# Reshaping a minibinder for a GWxTD domain-containing protein

The target is a GWxTD domain-containing protein from Candidatus Chrysopegis kryptomonas, or possibly one domain of it: MYSKLKGVDAKRRFLGLFWAKRGGVEFRRKYLDRVQQANEKFTTRFAPGWKTDRGRVYIIYGPPDDVERYPYTENMKPYEIWHYYNLQGGVIFVFGDRTGFGSYELLHSTLVGEVKNQDWMYLLMQR

The starting design is a minibinder of 76 residues: MTLEEAQERFLDALEEGKSAEELYAIKDQLLDVRVEEDGLEGSQIKIELSIALNFGVINAKEAFEELRELFEEASQ

The predicted pose of the binder on its target:
């Protein structure tokens, strides 16, 4: 049986303990700065940037080292590939706009523990 | 669903070894549960909870024990 958070005070205590375990105020400020940046970069009319998949990856892992953008591929919906050269020896995140409304979703990553779909290109094919 | 039900569902999913995609979906449902304190403070808590739970998803095995312990300590 798990303990449950009740009220704002319990949630604040949880977050205080979480941040303290990870480096305290300086660590928390780093991530909140990234929230601000994600909101500036990835906000859509449907969601603030911090709630988007690109926002999530940006906040957790930081700005990518390199971004490949494919907004106008004839046979594929728009997509981006983010590169992190020093994370686990080099990983990618693939985001695609399957709906066409500017909502890029995380389709695949080579990072251990993240979303996997090796057939991500088929999700982006136009017919 | 209640916040308690959503929290328990997320912890159960971590313990069961659900996929990252499944865990992110459950986390999003947890974050959509109305908090008792709305406004700016409620929004900030929601954002920080999202970050903490996202770290739980990417380290699911290790995160289950840590989050369970932190939830318990924070509830005292």
């Amino acid at each position: 049986m798990y303990s449950k958070l009740k009220g704002v005070d319990a949630k604040r205590r949880f977050l205080g303990l979480f941040w303290a375990k990870r480096g305290g105020v300086e660590f928390r400020r780093k991530y909140l700065d990234r929230v601000q940046q994600a909101n500036e970069k990835f906000t859509t009319r449907f969601a603030p940037g911090w709630k988007t998949d690109r926002g999530r990856v940006y906040i957790i892992y930081g700005p990518p080292d390199d971004v490949e953008r494919y907004p106008y591929t004839e046979n594929m919906k728009p997509y981006e590939i983010w590169h992190y050269y020093n994370l686990q020896g080099g990983v990618i995140f693939v985001f695609g706009d399957r709906t066409g409304f500017g909502s890029y979703e995380l389709l695949h990553s080579t990072l251990v523990g993240e979303v996997k779909n090796q057939d991500w290109m088929y999700l982006l094919m136009q017919r | 669903m209640t916040l308690e039900e959503a929290q328990e569902r997320f912890l159960d999913a971590l313990e069961e070894g659900k996929s990252a995609e499944e865990l992110y979906a459950i986390k999003d449902q947890l974050l959509d549960v109305r908090v008792e304190e709305d406004g700016l403070e409620g929004s900030q808590i929601k954002i920080e909870l999202s970050i903490a739970l996202n770290f739980g998803v990417i380290n699911a095995k290790e995160a289950f024990e840590e989050l369970r312990e932190l939830f318990e300590e924070a509830s005292q």

The binder's third helix lies against a largely hydrophobic target surface that includes Phe14, Phe18, Trp19, Tyr31, Trp50 and Ile60. Its first helix meets the target's N-terminal loop, while its second reaches target Arg56, Glu114 and Val115.

The structures here are computed, so every effect on binding is a prediction rather than a measurement. Each trial alters the best design so far, called the parent, and its changes carry forward only if it improves on that parent.

## 1. Positions 66, 67 and 71

In the binder, Glu66 forms salt bridges with target Lys21 and Arg22, Leu67 touches target Phe14, and Phe71 rests against target Leu5 and Phe14. After changing glutamate 66 to glutamine, leucine 67 to methionine and phenylalanine 71 to lysine, how does the binder compare with the parent?

It is predicted to bind worse. None of the new residues holds a lasting contact. Losing charge pairing and hydrophobic packing probably hurts, though their effects cannot be separated.

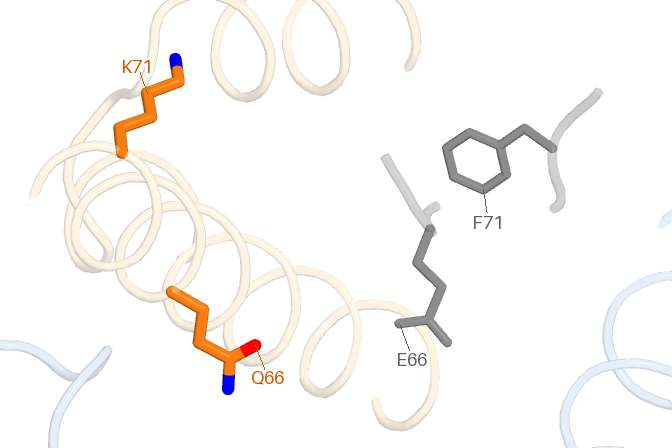
Glutamate 66 to glutamine and phenylalanine 71 to lysine, with the old binder overlaid on the new pose, old side chains gray and new ones orange; target residues, otherwise blue, are too distant to appear. The close-ups each come from a single predicted structure, whose polar contacts are dashed; the text follows the consensus of the predictions, so the two can differ.

## 2. Positions 20, 24 and 37

Binder Ala20 and Tyr24 lie against target Glu114 and Val115, with Tyr24 hydrogen bonding to target Arg56 and Glu114. Binder Glu37 touches target Val8. Suppose we change alanine 20 to valine, tyrosine 24 to methionine and glutamate 37 to tyrosine. Is this a poorer binder?

Yes, according to the prediction. Val20 keeps target Glu114, Met24 keeps only target Arg56, and Tyr37 just grazes the surface. Methionine cannot reproduce tyrosine's hydrogen bonds, a likely part of the cost.

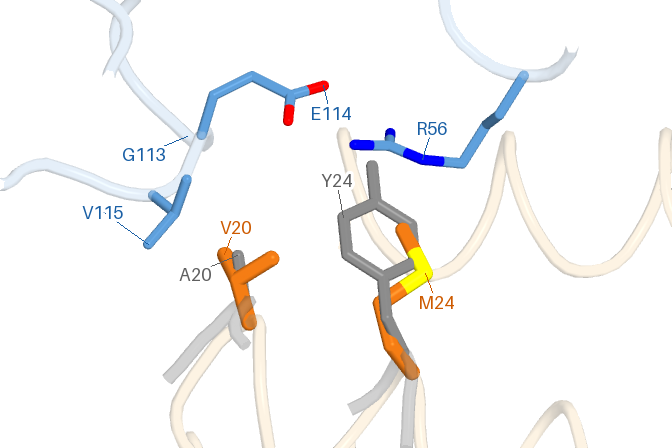
Tyrosine 24 to methionine and alanine 20 to valine, with target Arg56, Glu114 and Val115.

## 3. Positions 4, 15 and 24

Binder Glu4 touches target Lys4, Glu15 hydrogen bonds to target Tyr2, and Tyr24 links target Arg56 and Glu114. Does changing glutamate 4 to glutamine, glutamate 15 to lysine and tyrosine 24 to aspartate outperform the parent?

No, it is predicted to underperform. All three positions disengage, and binder Ala20 loses its contacts too. Aspartate is probably too short to replace tyrosine, and its charge may repel target Glu114.

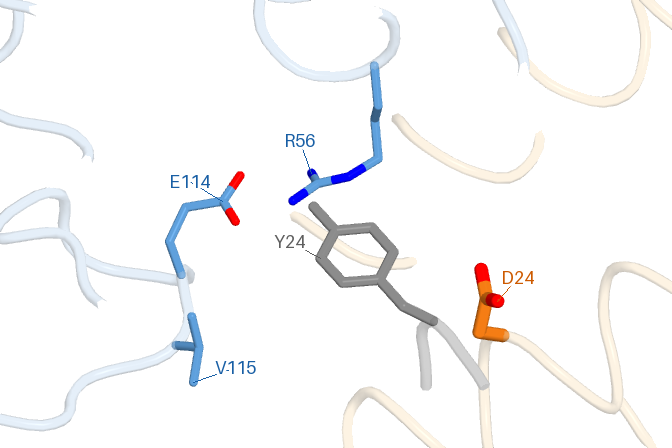
Tyrosine 24 to aspartate, with target Arg56, Glu114 and Val115.

## 4. Position 45

Binder Ile45 leans on target Lys11. What is the outcome of changing isoleucine 45 to alanine?

No meaningful shift in predicted binding. Ala45 only brushes target Leu15, and binder Glu37 leaves target Val8. The isoleucine's bulk apparently contributes little.

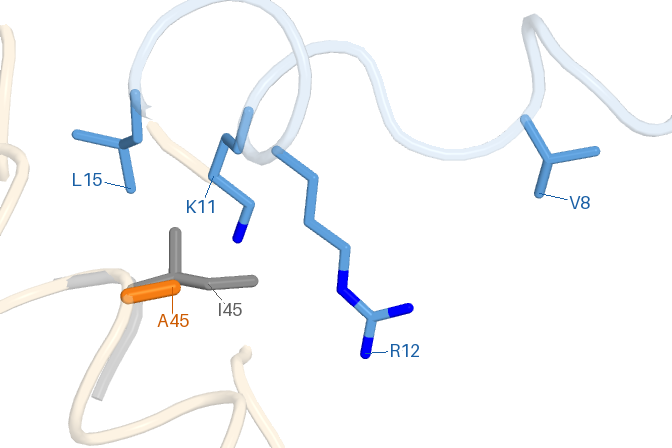
Isoleucine 45 to alanine, with target Val8, Lys11, Arg12 and Leu15.

## 5. Positions 36, 54 and 76

Binder Glu36 has no stable contact, Asn54 sits against target Arg56 and Ile60, and Gln76 grazes target Arg13. Does changing glutamate 36 to lysine, asparagine 54 to histidine and glutamine 76 to glutamate push affinity up or down?

Down, in the model. His54 keeps the same neighbors, Glu76 gains a backbone hydrogen bond to target Arg13, and binder Asp38 pairs with target Lys11. These contacts do not explain the decline.

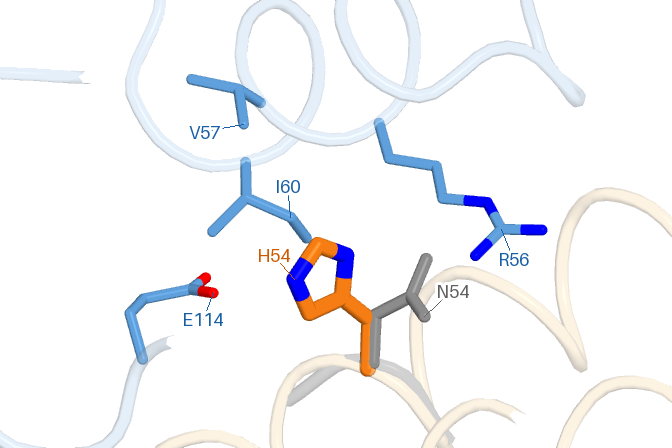
Asparagine 54 to histidine, with target Arg56, Val57, Ile60 and Glu114.

## 6. Positions 4, 44 and 55

Binder Glu4 touches target Lys4, Gln44 skims target Arg28 and Leu32, and Phe55 nestles against target Phe18, Tyr31 and Ile60. After changing glutamate 4 to glutamine, glutamine 44 to isoleucine and phenylalanine 55 to isoleucine, how does binding compare?

It is predicted to be worse than the parent's. Gln4 disengages, and both isoleucines make only glancing contact. At position 55, a short branched side chain may be unable to fill the ring's place.

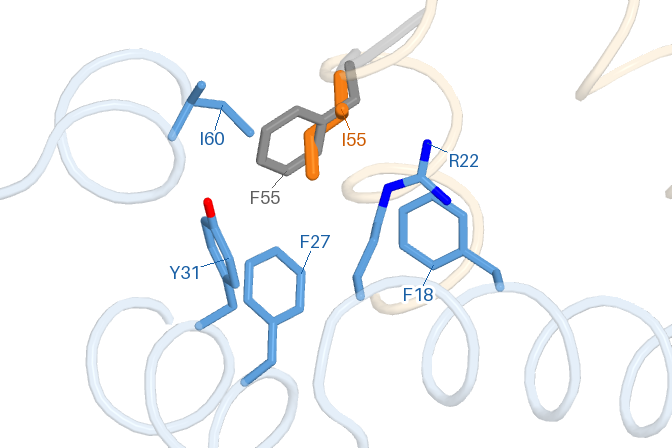
Phenylalanine 55 to isoleucine, with target Phe18, Arg22, Tyr31 and Ile60.

## 7. Positions 46, 56 and 70

Binder Lys46 rests on target Trp50, near target Lys51. Gly56 has no lasting contact, and Leu70 touches target Phe14 and Phe18. Suppose we change lysine 46 to glutamate, glycine 56 to alanine and leucine 70 to methionine. Is the binder poorer?

No, it is predicted to be better, and it becomes the parent. Glu46 stays on target Trp50 and forms a salt bridge with target Lys51. Met70 keeps the leucine's partners and adds target Leu17 and Lys21. Ala56 still has no partner, though alanine generally stabilizes helices relative to glycine. Relieved repulsion, broader packing and a steadier helix could each contribute.

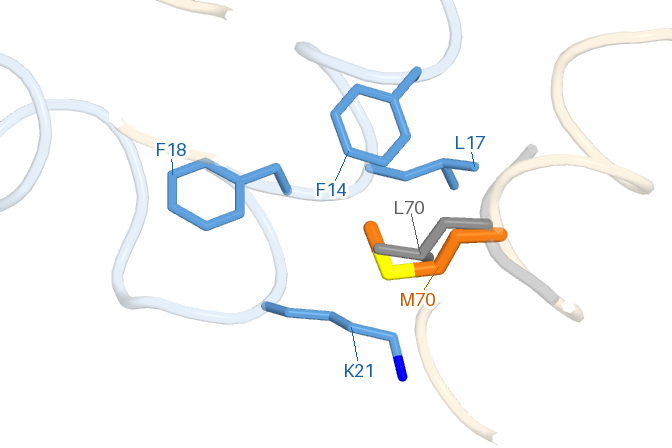
Leucine 70 to methionine, with target Phe14, Leu17, Phe18 and Lys21.

## 8. Position 37

In this parent, Glu37 has no consistent target contact. Is it fair to say that changing glutamate 37 to aspartate outperforms it?

No, predicted binding is on par. Asp37 touches target Val8, apparently too minor a gain to matter.

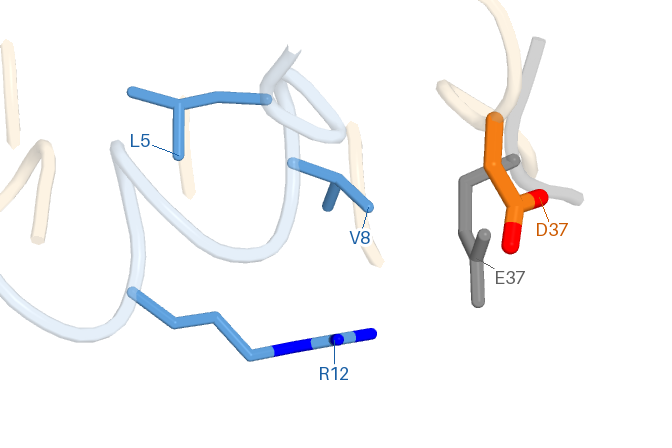
Glutamate 37 to aspartate, with target Leu5, Val8 and Arg12.

## 9. Positions 20, 36 and 44

Binder Ala20 touches target Glu114 and Val115, Glu36 has no stable partner, and Gln44 skims target Arg28 and Leu32. What comes of changing alanine 20 to aspartate, glutamate 36 to proline and glutamine 44 to asparagine?

A large reduction in predicted binding. Asp20 shifts to target Gly113, binder Tyr24 loses target Glu114 and Val115, and neither Pro36 nor Asn44 engages. An acid near target Glu114 may unsettle this patch, while proline may distort the binder's second helix.

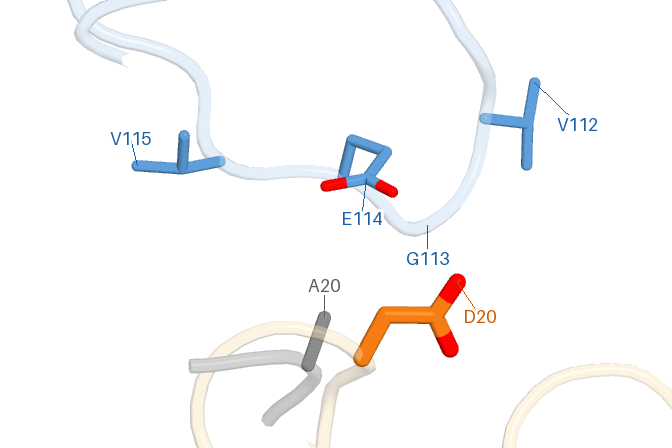
Alanine 20 to aspartate, with target Gly113, Glu114 and Val115.

## 10. Position 34

Binder Arg34, in the second helix, makes no lasting target contact. Does changing arginine 34 to methionine move affinity up or down?

Up, by a large predicted margin, making this the new parent. Met34 settles against target Leu5 and Lys11. Binder Leu3 gains target Lys4 and Leu5, and binder Gln7 hydrogen bonds to the backbone of target Ser3, although binder Ile45 and Leu49 leave target Lys11. A flexible nonpolar chain probably suits this lysine-rich region better than another positive charge, letting the target's loop nestle in.

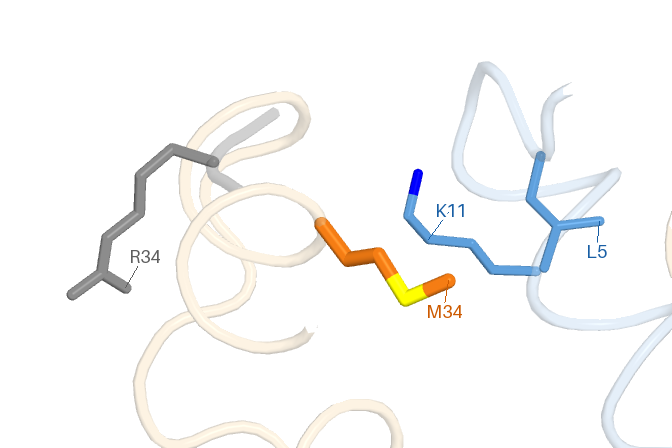
Arginine 34 to methionine, with target Leu5 and Lys11 and the old binder overlaid on the new pose.

## 11. Position 35

Next door, binder Val35 has no stable target contact. After changing valine 35 to alanine, how does the binder compare with the parent?

It is expected to bind comparably. Ala35 also lacks a partner, and new contacts elsewhere, including a salt bridge from binder Asp32 to target Lys51, bring no evident benefit.

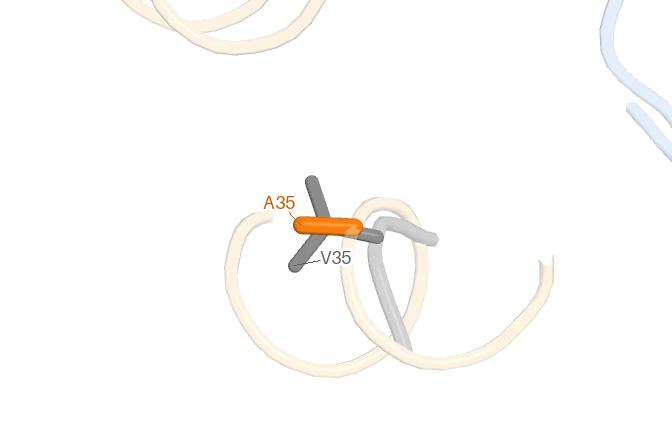
Valine 35 to alanine, with no target residue near enough to draw.

## 12. Position 37 again

Binder Glu37 now touches target Lys6 and forms a salt bridge with target Lys11. Suppose we change glutamate 37 to aspartate here. Does the binder become poorer?

No, it is predicted to be about as good. Asp37 gives up the bridge and only brushes the target, while binder Asp38 gains a hydrogen bond to the backbone of target Gly7. Asp38 already pairs with target Lys11, which may make the lost bridge dispensable.

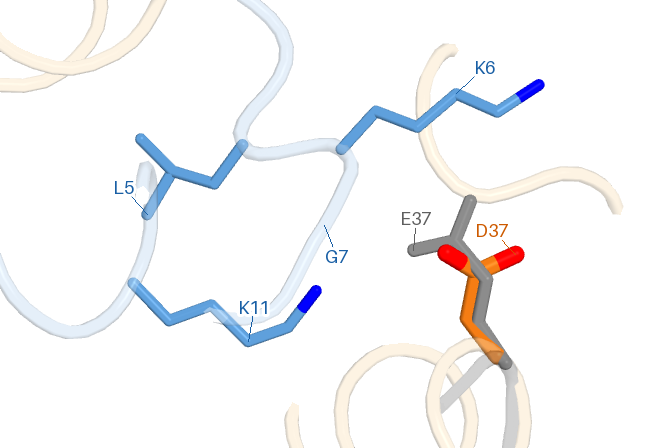
Glutamate 37 to aspartate, with target Lys6, Gly7 and Lys11.

## 13. Positions 4, 38 and 70

Binder Glu4 grazes target Met1 and Lys4. Asp38 bonds to the backbone of target Val8 and pairs with target Lys11, and Met70 spans target Phe14, Leu17, Phe18 and Lys21. Does changing glutamate 4 to valine, aspartate 38 to phenylalanine and methionine 70 to leucine beat the parent?

No, predicted binding falls short. Val4 has no partner, Phe38 touches target Gly7 and Lys11 without polar bonds, and Leu70 reaches only target Phe14. Both the lost bonds and the narrower packing plausibly matter.

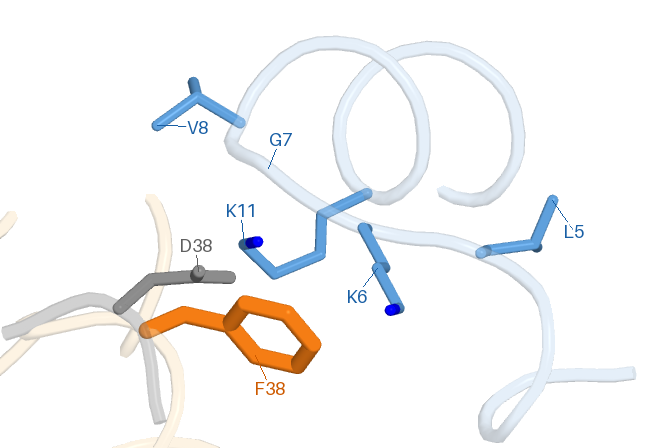
Aspartate 38 to phenylalanine, with target Gly7, Val8 and Lys11.

## 14. Position 71

Binder Phe71 rests against target Leu5 and Phe14. What is the outcome of changing phenylalanine 71 to methionine?

No meaningful shift in computed binding. Met71 keeps both partners, although binder Met70 loses target Phe18. Since the lysine in trial 1 keeps neither, this site seems to need hydrophobic bulk more than a ring.

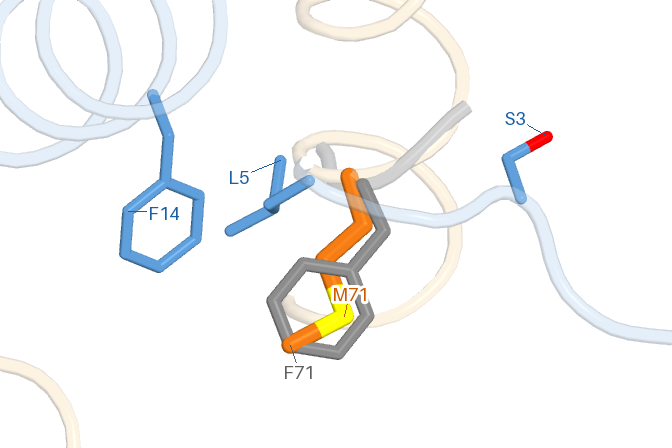
Phenylalanine 71 to methionine, with target Ser3, Leu5 and Phe14.

## 15. Positions 3, 54 and 75

Binder Leu3 touches target Lys4 and Leu5, Asn54 meets target Arg56 and Ile60, and Ser75 skims the target's N-terminal region. Does changing leucine 3 to phenylalanine, asparagine 54 to methionine and serine 75 to asparagine push affinity up or down?

Predicted affinity goes down. Phe3 adds target Lys6, Met54 keeps its neighbors, and Asn75 hydrogen bonds to the backbone of target Lys4. Binder Glu37 loses its salt bridge, but trial 12 tolerates that, so the contacts offer no clear explanation.

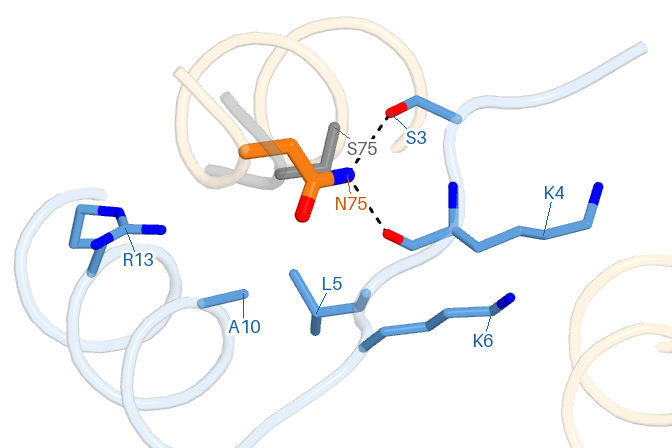
Serine 75 to asparagine, with target Ser3, Lys4, Leu5 and Arg13.

## 16. Positions 40, 48 and 74

Binder Leu40 touches target Val8 and Lys11. Glu48 hydrogen bonds to target Trp19 and pairs with target Arg28, while Ala74 sits against target Phe14 and makes a backbone hydrogen bond to target Arg13. After changing leucine 40 to phenylalanine, glutamate 48 to leucine and alanine 74 to arginine, how does binding compare?

It is predicted to be worse. Phe40 keeps only target Lys11, Leu48 stays in contact but lacks the polar bonds, and Arg74 touches target Tyr2 instead. The missing bonds may hurt, and arginine may be too bulky and positive to sit beside target Arg13.

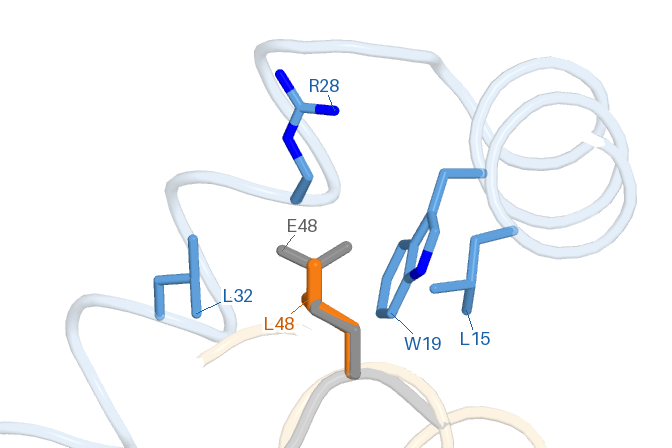
Glutamate 48 to leucine, with target Leu15, Trp19, Arg28 and Leu32.

## 17. Positions 3, 46 and 47

Binder Leu3 touches target Lys4 and Leu5, Glu46 pairs with target Lys51, and Ile47 meets target Val35 and Trp50. Suppose we change leucine 3 to arginine, glutamate 46 to arginine and isoleucine 47 to leucine. Is the binder poorer?

Yes, the prediction is poorer. Arg3 lies near target Lys11 and Arg46 near target Lys51, while binder Gln7 loses its hold on the target's loop. Leu47 keeps the same partners, so charge repulsion is a likely contributor.

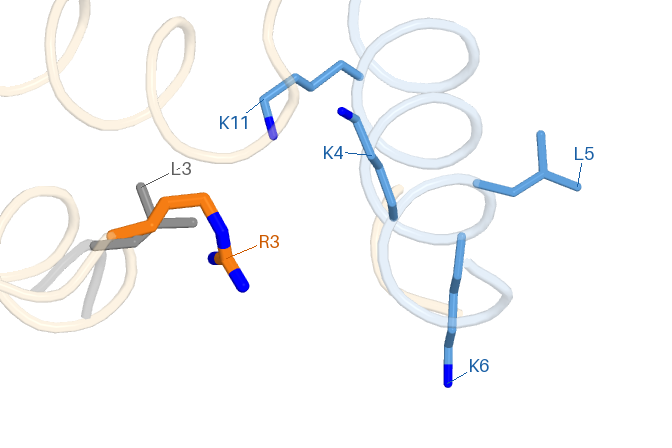
Leucine 3 to arginine, with target Lys4, Leu5, Lys6 and Lys11.

## 18. Positions 20, 38 and 51

Binder Ala20 touches target Glu114 and Val115, Asp38 bonds to target Val8 and Lys11, and Ile51 fits against target Phe18, Trp19 and Ile59. Does changing alanine 20 to glutamate, aspartate 38 to alanine and isoleucine 51 to serine outperform the parent?

No, it is predicted to underperform. Glu20 brings like charge near target Glu114, which binder Tyr24 releases. Ala38 loses the polar bonds, and Ser51 leaves the isoleucine's hydrophobic partners for a hydrogen bond to target Tyr31. Any of these could contribute.

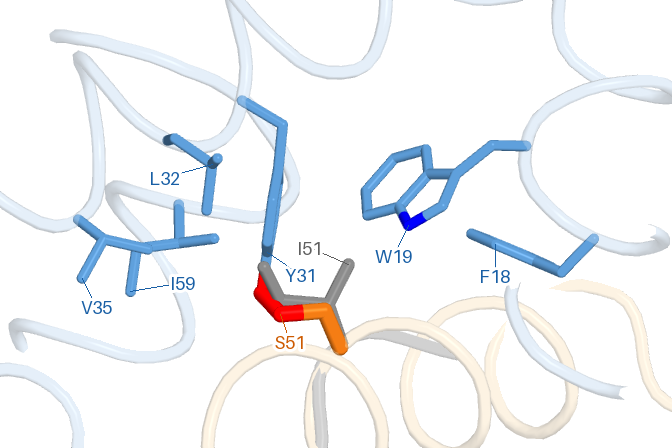
Isoleucine 51 to serine, with target Phe18, Trp19, Tyr31 and Ile59.

## What this target wants

The best design comes from trial 10 and is predicted to bind far better than the start. It carries arginine 34 to methionine, lysine 46 to glutamate, glycine 56 to alanine and leucine 70 to methionine.

Its sequence is: MTLEEAQERFLDALEEGKSAEELYAIKDQLLDVMVEEDGLEGSQIEIELSIALNFAVINAKEAFEELREMFEEASQ

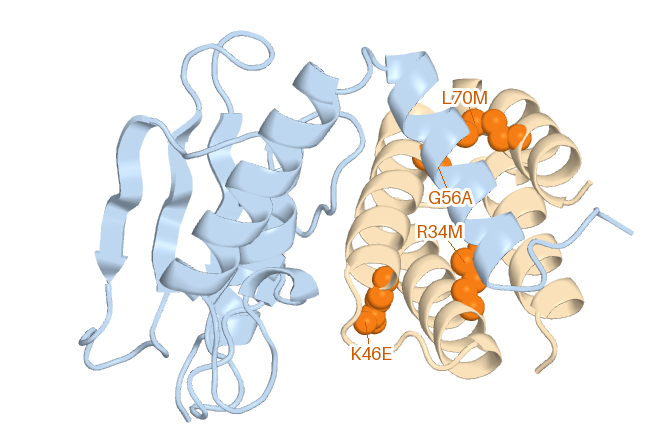
The final complex, with the target pale blue, the binder pale orange and side chains that differ from the start as orange spheres.

The predictions favor a hydrophobic face on the binder's third helix, where Ile47, Ile51, Phe55, Leu67, Met70 and either phenylalanine or methionine at 71 cover the target's aromatic residues. They also favor methionine at binder position 34, against target Leu5 and Lys11. That is the only gain traced to a single change, and most other preferences are inferred from grouped changes.

Around this core, the models favor binder acids at 38, 46 and 48, facing target Lys11, Lys51 and Arg28. They also favor keeping the binder's hydrogen-bonding Tyr24, its Asn54, and its small alanines at 20 and 74. Binder positions 35, 37 and 45 tolerate smaller side chains. The predictions argue against positive charge beside the target's lysines and arginines, acids beside target Glu114, proline within the binder's second helix, and small or charged replacements in its hydrophobic face.